Client: A glutamate sits among isoleucines on one helix of my target, a Paenibacillus helix-turn-helix protein. What suits that surface?
Target: MTKDKNSTTTIDQDHPALLSAPIVLGRYLRKIREDKGYSYRQASDVTDISHSYIKNVENGIDPRSQKEIIIQTDKLQKFARGYEIPYETLLEKAGIVKKAQPEISDEERNVIFISRLEQLIEENSISILKLAKKTEISMEQITEILEGTAKASIEDIYSLAAALKVTPDYLAGYAADKKGFHPDTPELNELLSFINGAGVQLYGKPLSKEDKGKIIAAVKVIFSDASQRQMEEK
Starting nanobody: EVQLVESGGGLVQPGGSLRLSCTASGMIDSILSMGWYRQAPGNQRELAATIYRGGKTYYADSVKGRFTISRDKNTVYLQMNSLKPEDTAVYYCHLSTRDRDGWFRKYWGQGTQVTVSS

In silico complex, binder last:
Amino acid sequence: MTKDKNSTTTIDQDHPALLSAPIVLGRYLRKIREDKGYSYRQASDVTDISHSYIKNVENGIDPRSQKEIIIQTDKLQKFARGYEIPYETLLEKAGIVKKAQPEISDEERNVIFISRLEQLIEENSISILKLAKKTEISMEQITEILEGTAKASIEDIYSLAAALKVTPDYLAGYAADKKGFHPDTPELNELLSFINGAGVQLYGKPLSKEDKGKIIAAVKVIFSDASQRQMEEK
Amino acid sequence: EVQLVESGGGLVQPGGSLRLSCTASGMIDSILSMGWYRQAPGNQRELAATIYRGGKTYYADSVKGRFTISRDKNTVYLQMNSLKPEDTAVYYCHLSTRDRDGWFRKYWGQGTQVTVSS
Repeated sequence: MTKDKNSTTTIDQDHPALLSAPIVLGRYLRKIREDKGYSYRQASDVTDISHSYIKNVENGIDPRSQKEIIIQTDKLQKFARGYEIPYETLLEKAGIVKKAQPEISDEERNVIFISRLEQLIEENSISILKLAKKTEISMEQITEILEGTAKASIEDIYSLAAALKVTPDYLAGYAADKKGFHPDTPELNELLSFINGAGVQLYGKPLSKEDKGKIIAAVKVIFSDASQRQMEEK
Repeated sequence: EVQLVESGGGLVQPGGSLRLSCTASGMIDSILSMGWYRQAPGNQRELAATIYRGGKTYYADSVKGRFTISRDKNTVYLQMNSLKPEDTAVYYCHLSTRDRDGWFRKYWGQGTQVTVSS
């Protein structure tokens, strides 16, 4: 698939920094599967994703439509669980989130996570026992996470974030704001700026100024509602 | 009651060294981590170094390679070498625990001043 670039900056079209997010994600997932020695069927067994979908995601392109595959977050969670890799890494590779800080080591990110977890436990005035009940994570596992002897799973991070009313991106150390893509975050502002920009099209037709305004308002409502649902679950 | 007593702060010239210590006393059920935060004037308190019960250590980038944290039972030490004026701050010992009732508790020392100036 050939990407059309309208940049005024001259950049080598084969440069790795110009690869689309679906291609970057697909290459990353292929490497993980191959490093683990999985066939597509074995990968399907551990992820609960069809083997044909896995192959298409790795290639980044739907072979029927010849369009790039836009992967849904529920599929990213399945890959993360099945391949035992951090969900936040997949969100980053998929272009859904930006790194909170460049070149933070896995160790530094885990300490940020522990520090944020400690702060949120204090702010919410919640015991580790009650937190364990809300998240269905054992009290021993939460203790091991806090003492640095166990790594939180992606499901643990998601459950803890929901119980403590923050986004998983904030808890994991990627977002600076507790609500993640709230309207005041750089990531949401970049999305809104893209929609408002000249040349944005829907089904091949340019959007009117009025339609852009309606879409921007709807995006703000959807992000606000989605953030609230995640914070209020269990 | 749990108490943290810091020592070892003071005035030192750039390039010098100091060794901080902090002893936790009282009924301590389960230690999760011990460490050092610091707060320079006009800044928020930031984590400088911590050591977790499992033995894993963390250092802020600004002190990595110059500071070494270690723990012997209820005492944590911070060896600070190659000190810079930017290291000037109040250094607070911290202790994170889980008590018998399942509550997370964080304890702070009173702070010890470290001043690095010529």

Consultant: That is Glu118, numbering sequentially along each chain. All structures and binding outcomes here are computed, not measured.

Client: The nanobody's Tyr58 contacts target Val111, Gly102 hydrogen-bonds to Ile128, and Lys106 pairs with Glu118. Does p.Tyr58Arg + p.Gly102Pro + p.Lys106Leu help or hurt?

Consultant: It is predicted to hurt, with no reliable pose. Proline cannot donate a backbone hydrogen bond, one possible cause among three substitutions.

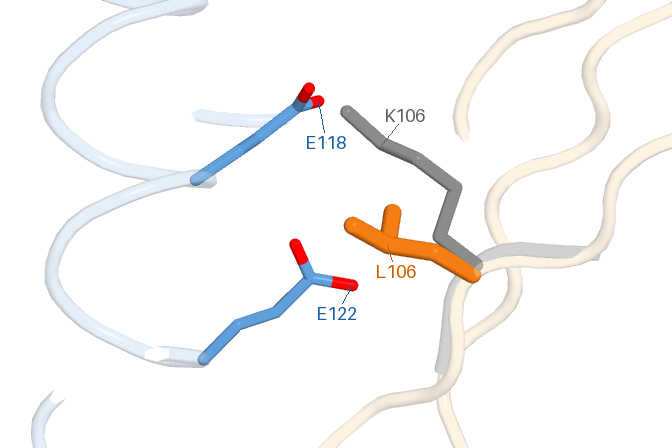
Binder substitution p.Lys106Leu near target Glu118 and Glu122, with the old side chain gray, the new orange and target residues blue. Each close-up shows one of several predicted models, with close polar atoms joined by dashes; a bond that most other predictions lack is treated as absent in the text.

Client: In CDR1, Ile31 grazes target Glu147 and Ser33 grazes Glu118. Should p.Ile31Gln + p.Ser33Arg be considered a gain-of-binding variant?

Consultant: Yes, a large predicted gain makes it the running best. The pose shifts and Arg33 forms a salt bridge with Glu118, the likelier cause, since Gln31 still makes little contact.

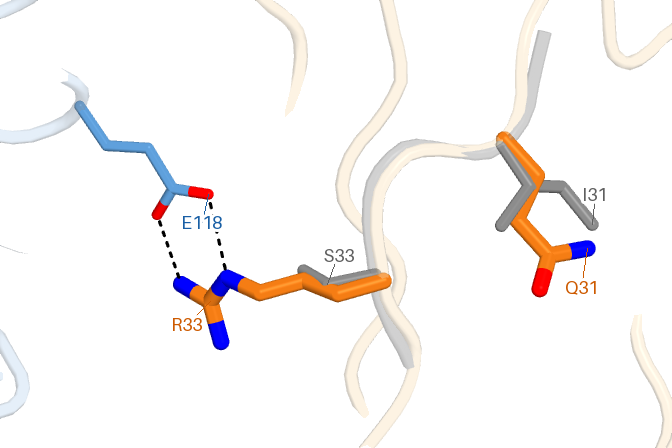
Substitutions p.Ser33Arg + p.Ile31Gln, with target Glu118.

Client: Tyr58 now contacts target Ile11 and Val111, while Lys106 pairs with Glu122. Would p.Tyr58Met + p.Lys106Leu make the binder better?

Consultant: Probably not; it looks far worse, and the model finds no dependable pose. Losing the aromatic ring, the charge or both could be responsible.

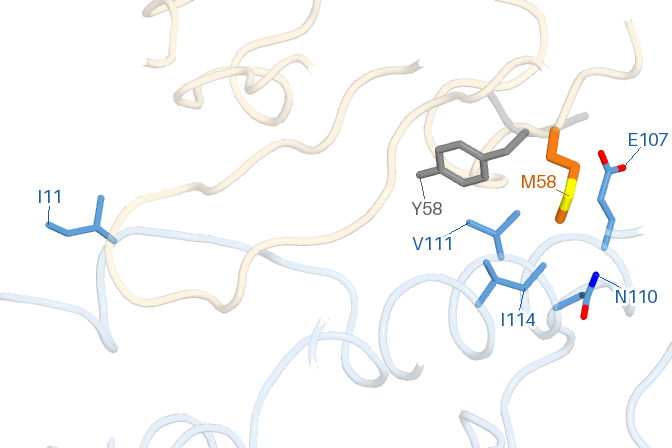
Substitution p.Tyr58Met near target Ile11, Val111 and Ile114.

Client: In CDR2, Tyr52 lies against target Val111, Ile114 and Glu147, Arg53 bonds to Glu147's backbone, and Tyr58 to Ile11's. With p.Tyr52Val + p.Arg53Ser + p.Tyr58Ala, does the binder become less sticky?

Consultant: Yes, much less sticky in the prediction. Ser53 keeps its bond, but Val52 loses Val111, Ala58 loses Ile11, and the pose moves. Smaller side chains probably cover this hydrophobic patch poorly.

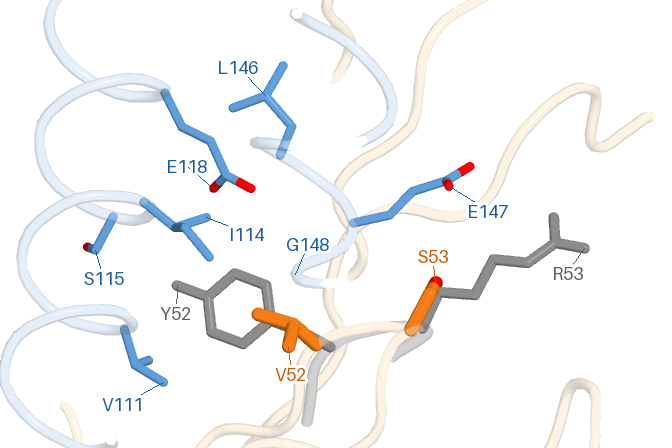
Substitutions p.Tyr52Val + p.Arg53Ser near target Val111, Ile114 and Glu147.

Client: CDR2's Lys56 forms a salt bridge with target Glu107 and a hydrogen bond to Gly148. Is binding enhanced by p.Lys56Leu?

Consultant: Yes, predicted binding is enhanced, and this candidate becomes the running best. In a shifted pose, Leu56 nestles against Glu107, Asn110 and Val111. Covering that helix surface apparently outweighs the salt bridge, as water competes strongly for exposed charges.

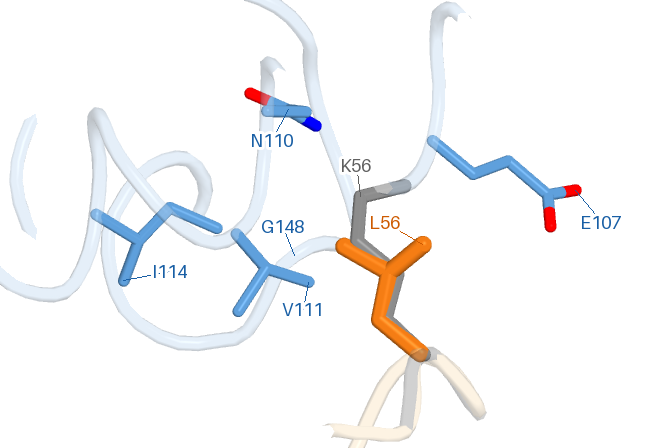
Substitution p.Lys56Leu near target Glu107, Asn110 and Val111.

Client: CDR3's Phe104 sits among target Glu118, Ile121, Ile128 and Leu146. Does p.Phe104Trp help or hurt?

Consultant: It hurts badly in the model. Trp104 hydrogen-bonds to Glu118 and reaches Glu147, but loses Ile121 as the pose changes. The larger ring probably fits this hydrophobic pocket poorly.

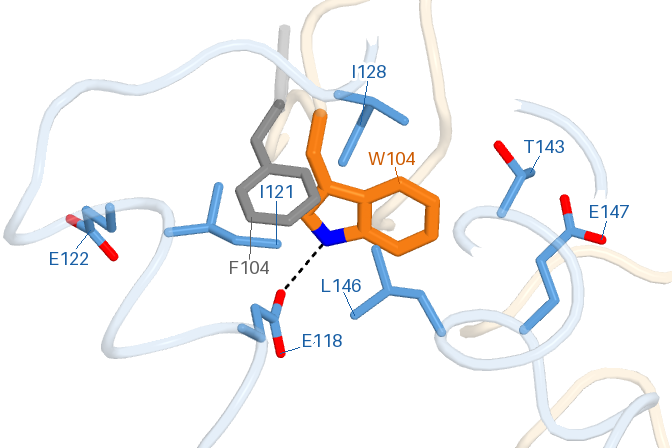
Substitution p.Phe104Trp among target Glu118, Ile121, Ile128 and Leu146.

Client: Tyr52 still rests on target Val111, Ile114 and Glu147. Should p.Tyr52Trp count as a gain-of-binding variant?

Consultant: No, the predicted effect is neutral, so tyrosine stays. Trp52 keeps those contacts, adds Ile11 and hydrogen-bonds to Glu118. There seems to be room for either ring, but the contacts don't explain why nothing is gained.

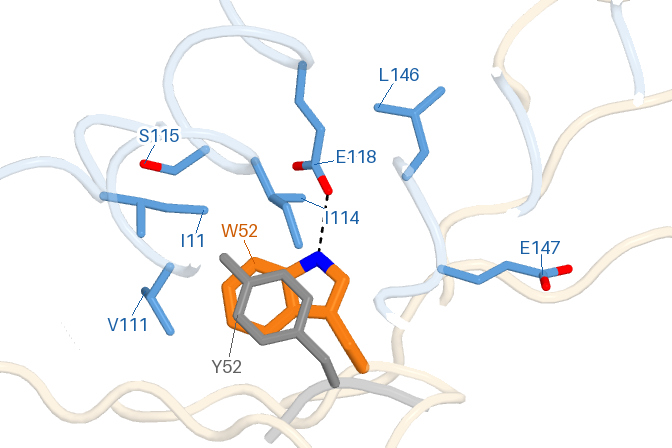
Substitution p.Tyr52Trp near target Ile11, Val111, Ile114 and Glu118.

Client: Gln31 brushes target Glu147, and Arg33 pairs with Glu118. Would p.Gln31Leu + p.Arg33Val make the binder better?

Consultant: Probably not; predicted binding is far weaker and the pose shifts. Leu31 stays peripheral, while short, uncharged Val33 hardly reaches Glu118. The missing salt bridge is the likely cost.

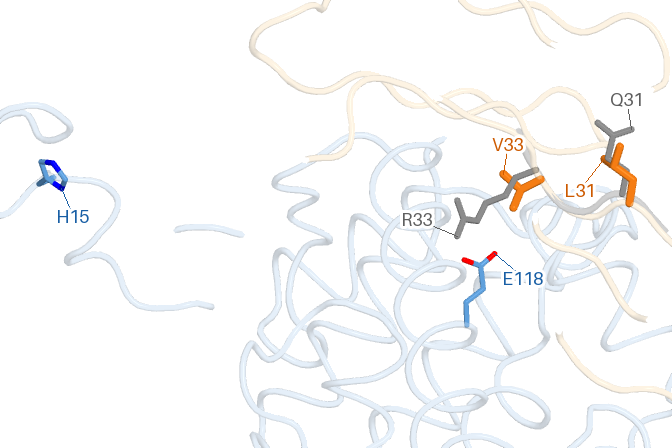
Substitutions p.Arg33Val + p.Gln31Leu, with target His15 and Glu118.

Client: CDR2's Thr50 has no consistent target contact. With p.Thr50Val, does the binder become less sticky?

Consultant: No, it is expected to be about equally sticky. Similarly shaped Val50 makes no lasting contact either, which may explain why. Threonine stays.

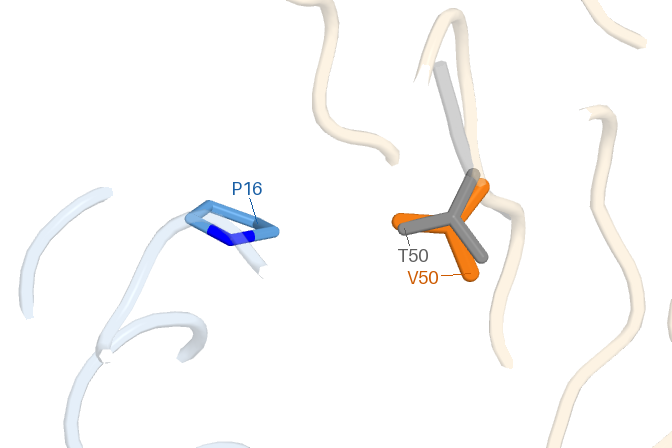
Substitution p.Thr50Val, with target Pro16.

Client: Arg53 bonds to target Glu147's backbone. In CDR3, Ser96 has no stable contact and Lys106 now just skims Thr8. Is binding enhanced by p.Arg53Ser + p.Ser96Lys + p.Lys106Asp?

Consultant: Yes, modelled binding is enhanced, and all three carry forward. Ser53 preserves the backbone bond, while Lys96 lies along Glu118 and forms a salt bridge with Glu122. That may offset placing Asp106 near the like-charged Glu122, though no substitution is isolated.

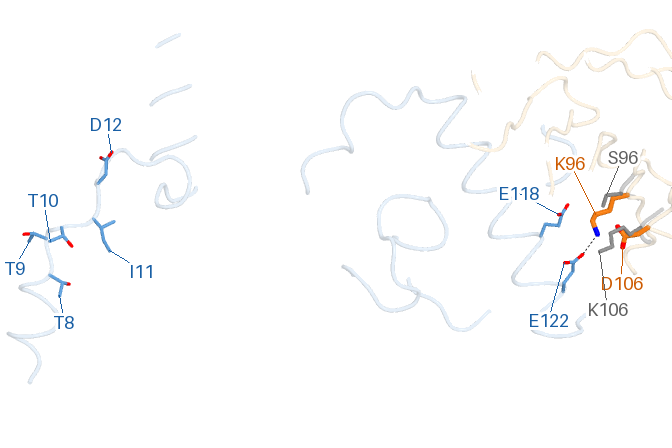
Substitutions p.Lys106Asp + p.Ser96Lys near target Glu118 and Glu122.

Client: CDR1's Leu32 lightly touches target Thr143, Leu146 and Glu147, and CDR3's Arg100 grazes Met139. Does p.Leu32Arg + p.Arg100Ala help or hurt?

Consultant: It is predicted to hurt greatly. Ala100 remains marginal. Arg32 pairs with Glu147, but Ser53 loses its backbone bond there and Arg98 leaves Ile128. The new salt bridge may disrupt more valuable contacts.

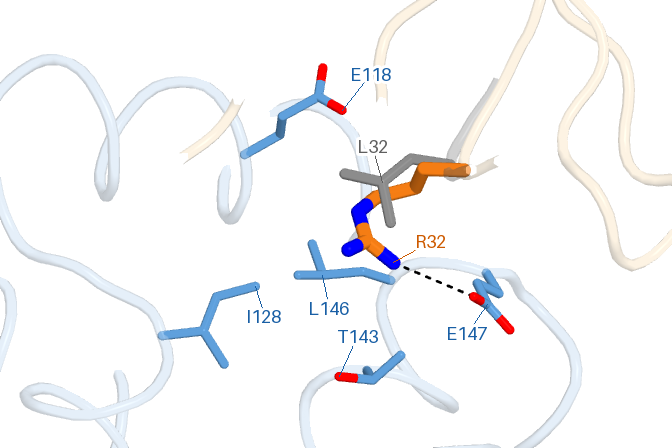
Substitution p.Leu32Arg near target Thr143, Leu146 and Glu147.

Client: Ser30 skims target Thr143 and Glu147, Arg33 pairs with Glu118, and Asp101 brushes Ser127 and Leu129. Is p.Ser30Gln + p.Arg33Tyr + p.Asp101Tyr a gain-of-binding variant?

Consultant: No, it loses predicted binding. Gln30 hydrogen-bonds to Glu147 and Tyr33 to Glu118, while Tyr101 makes only glancing contacts. A neutral hydrogen bond may not replace arginine's charge, although the other substitutions could contribute.

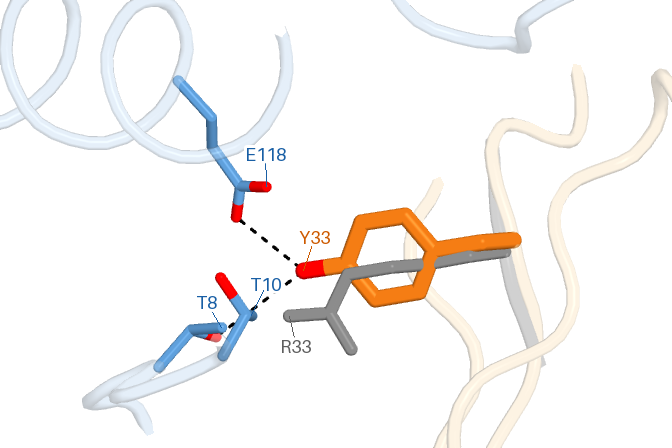
Substitution p.Arg33Tyr, with target Thr8, Thr10 and Glu118.

Client: CDR3's Gly102 bonds backbone to backbone with target Ile128. Would p.Gly102Val make the binder better?

Consultant: Probably not; it looks worse in the model. Val102 keeps the bond and adds contact with Ile128 and Leu129, so the contacts don't explain the loss. The loop may need a backbone shape that glycine adopts more easily than valine or proline.

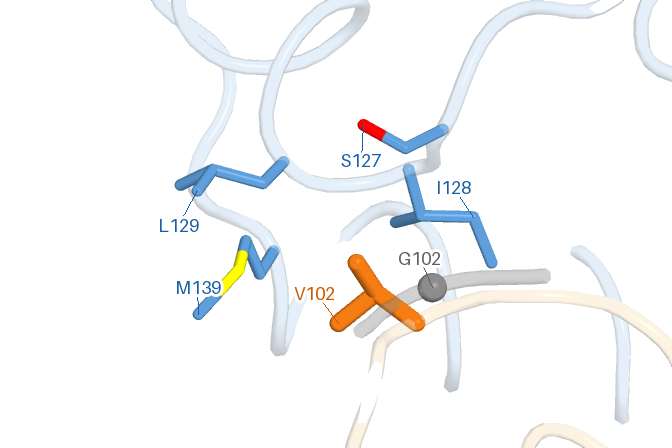
Substitution p.Gly102Val near target Ile128 and Leu129.

Client: Thr57 grazes target Val111, Arg98 contacts Ile128 and hydrogen-bonds to Thr143, and Arg100 skims Met139. With p.Thr57Ala + p.Arg98Ser + p.Arg100Glu, does the binder become less sticky?

Consultant: No, predicted stickiness is about equal, so the running best stands. All three new residues make only faint contact. Arg98 may be dispensable, or new contacts from Arg33 to target Ile11 and from Tyr37 to Thr9 may compensate.

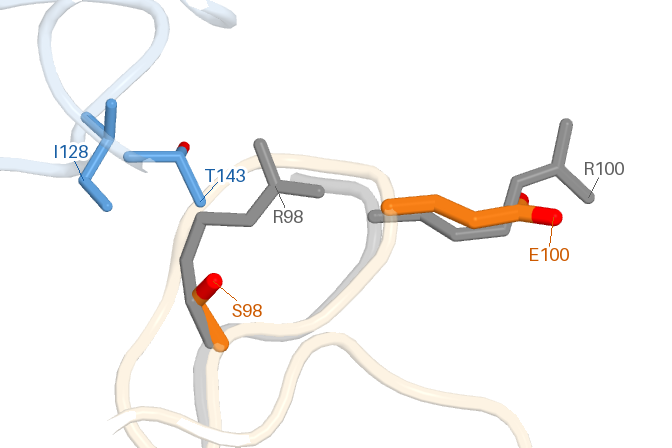
Substitutions p.Arg98Ser + p.Arg100Glu, with target Ile128 and Thr143.

Client: Which design is best overall?

Consultant: The one carrying p.Ile31Gln + p.Ser33Arg + p.Arg53Ser + p.Lys56Leu + p.Ser96Lys + p.Lys106Asp. It has a confidently modelled interface and is predicted to bind far better than the starting nanobody.
Sequence: EVQLVESGGGLVQPGGSLRLSCTASGMIDSQLRMGWYRQAPGNQRELAATIYSGGLTYYADSVKGRFTISRDKNTVYLQMNSLKPEDTAVYYCHLKTRDRDGWFRDYWGQGTQVTVSS

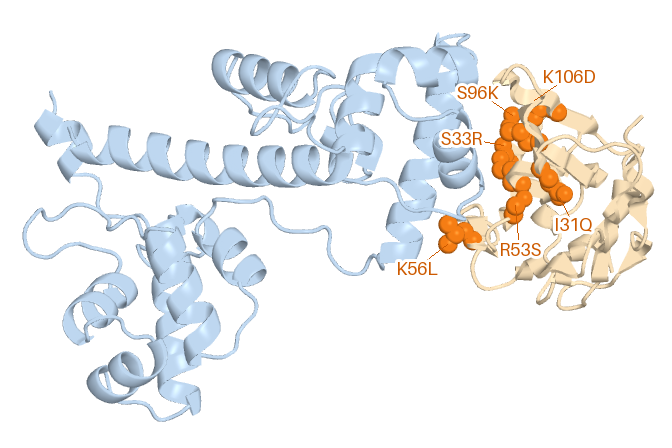
The final complex, target pale blue and binder pale orange, with side chains that differ from the start as orange spheres.

Client: What does this target want from a binder?

Consultant: The predictions favor positive charge facing target Glu118 and Glu122, supplied by Arg33 and Lys96. Along the helix from Glu107 to Ile114, they favor leucine at binder position 56 and, less certainly, aromatics at 52 and 58. Phe104 suits the pocket formed by Ile121, Ile128 and Leu146, while Trp103 covers the loop from Ser125 to Ser127. Backbone bonds run from binder Ser53 and Gly54 to Glu147, and from Gly102 to Ile128.

They disfavor tryptophan at 104 and valine at 102 and, judging from combined substitutions, arginine at 32 or an uncharged residue at 33. Added contacts alone do not ensure better predicted binding.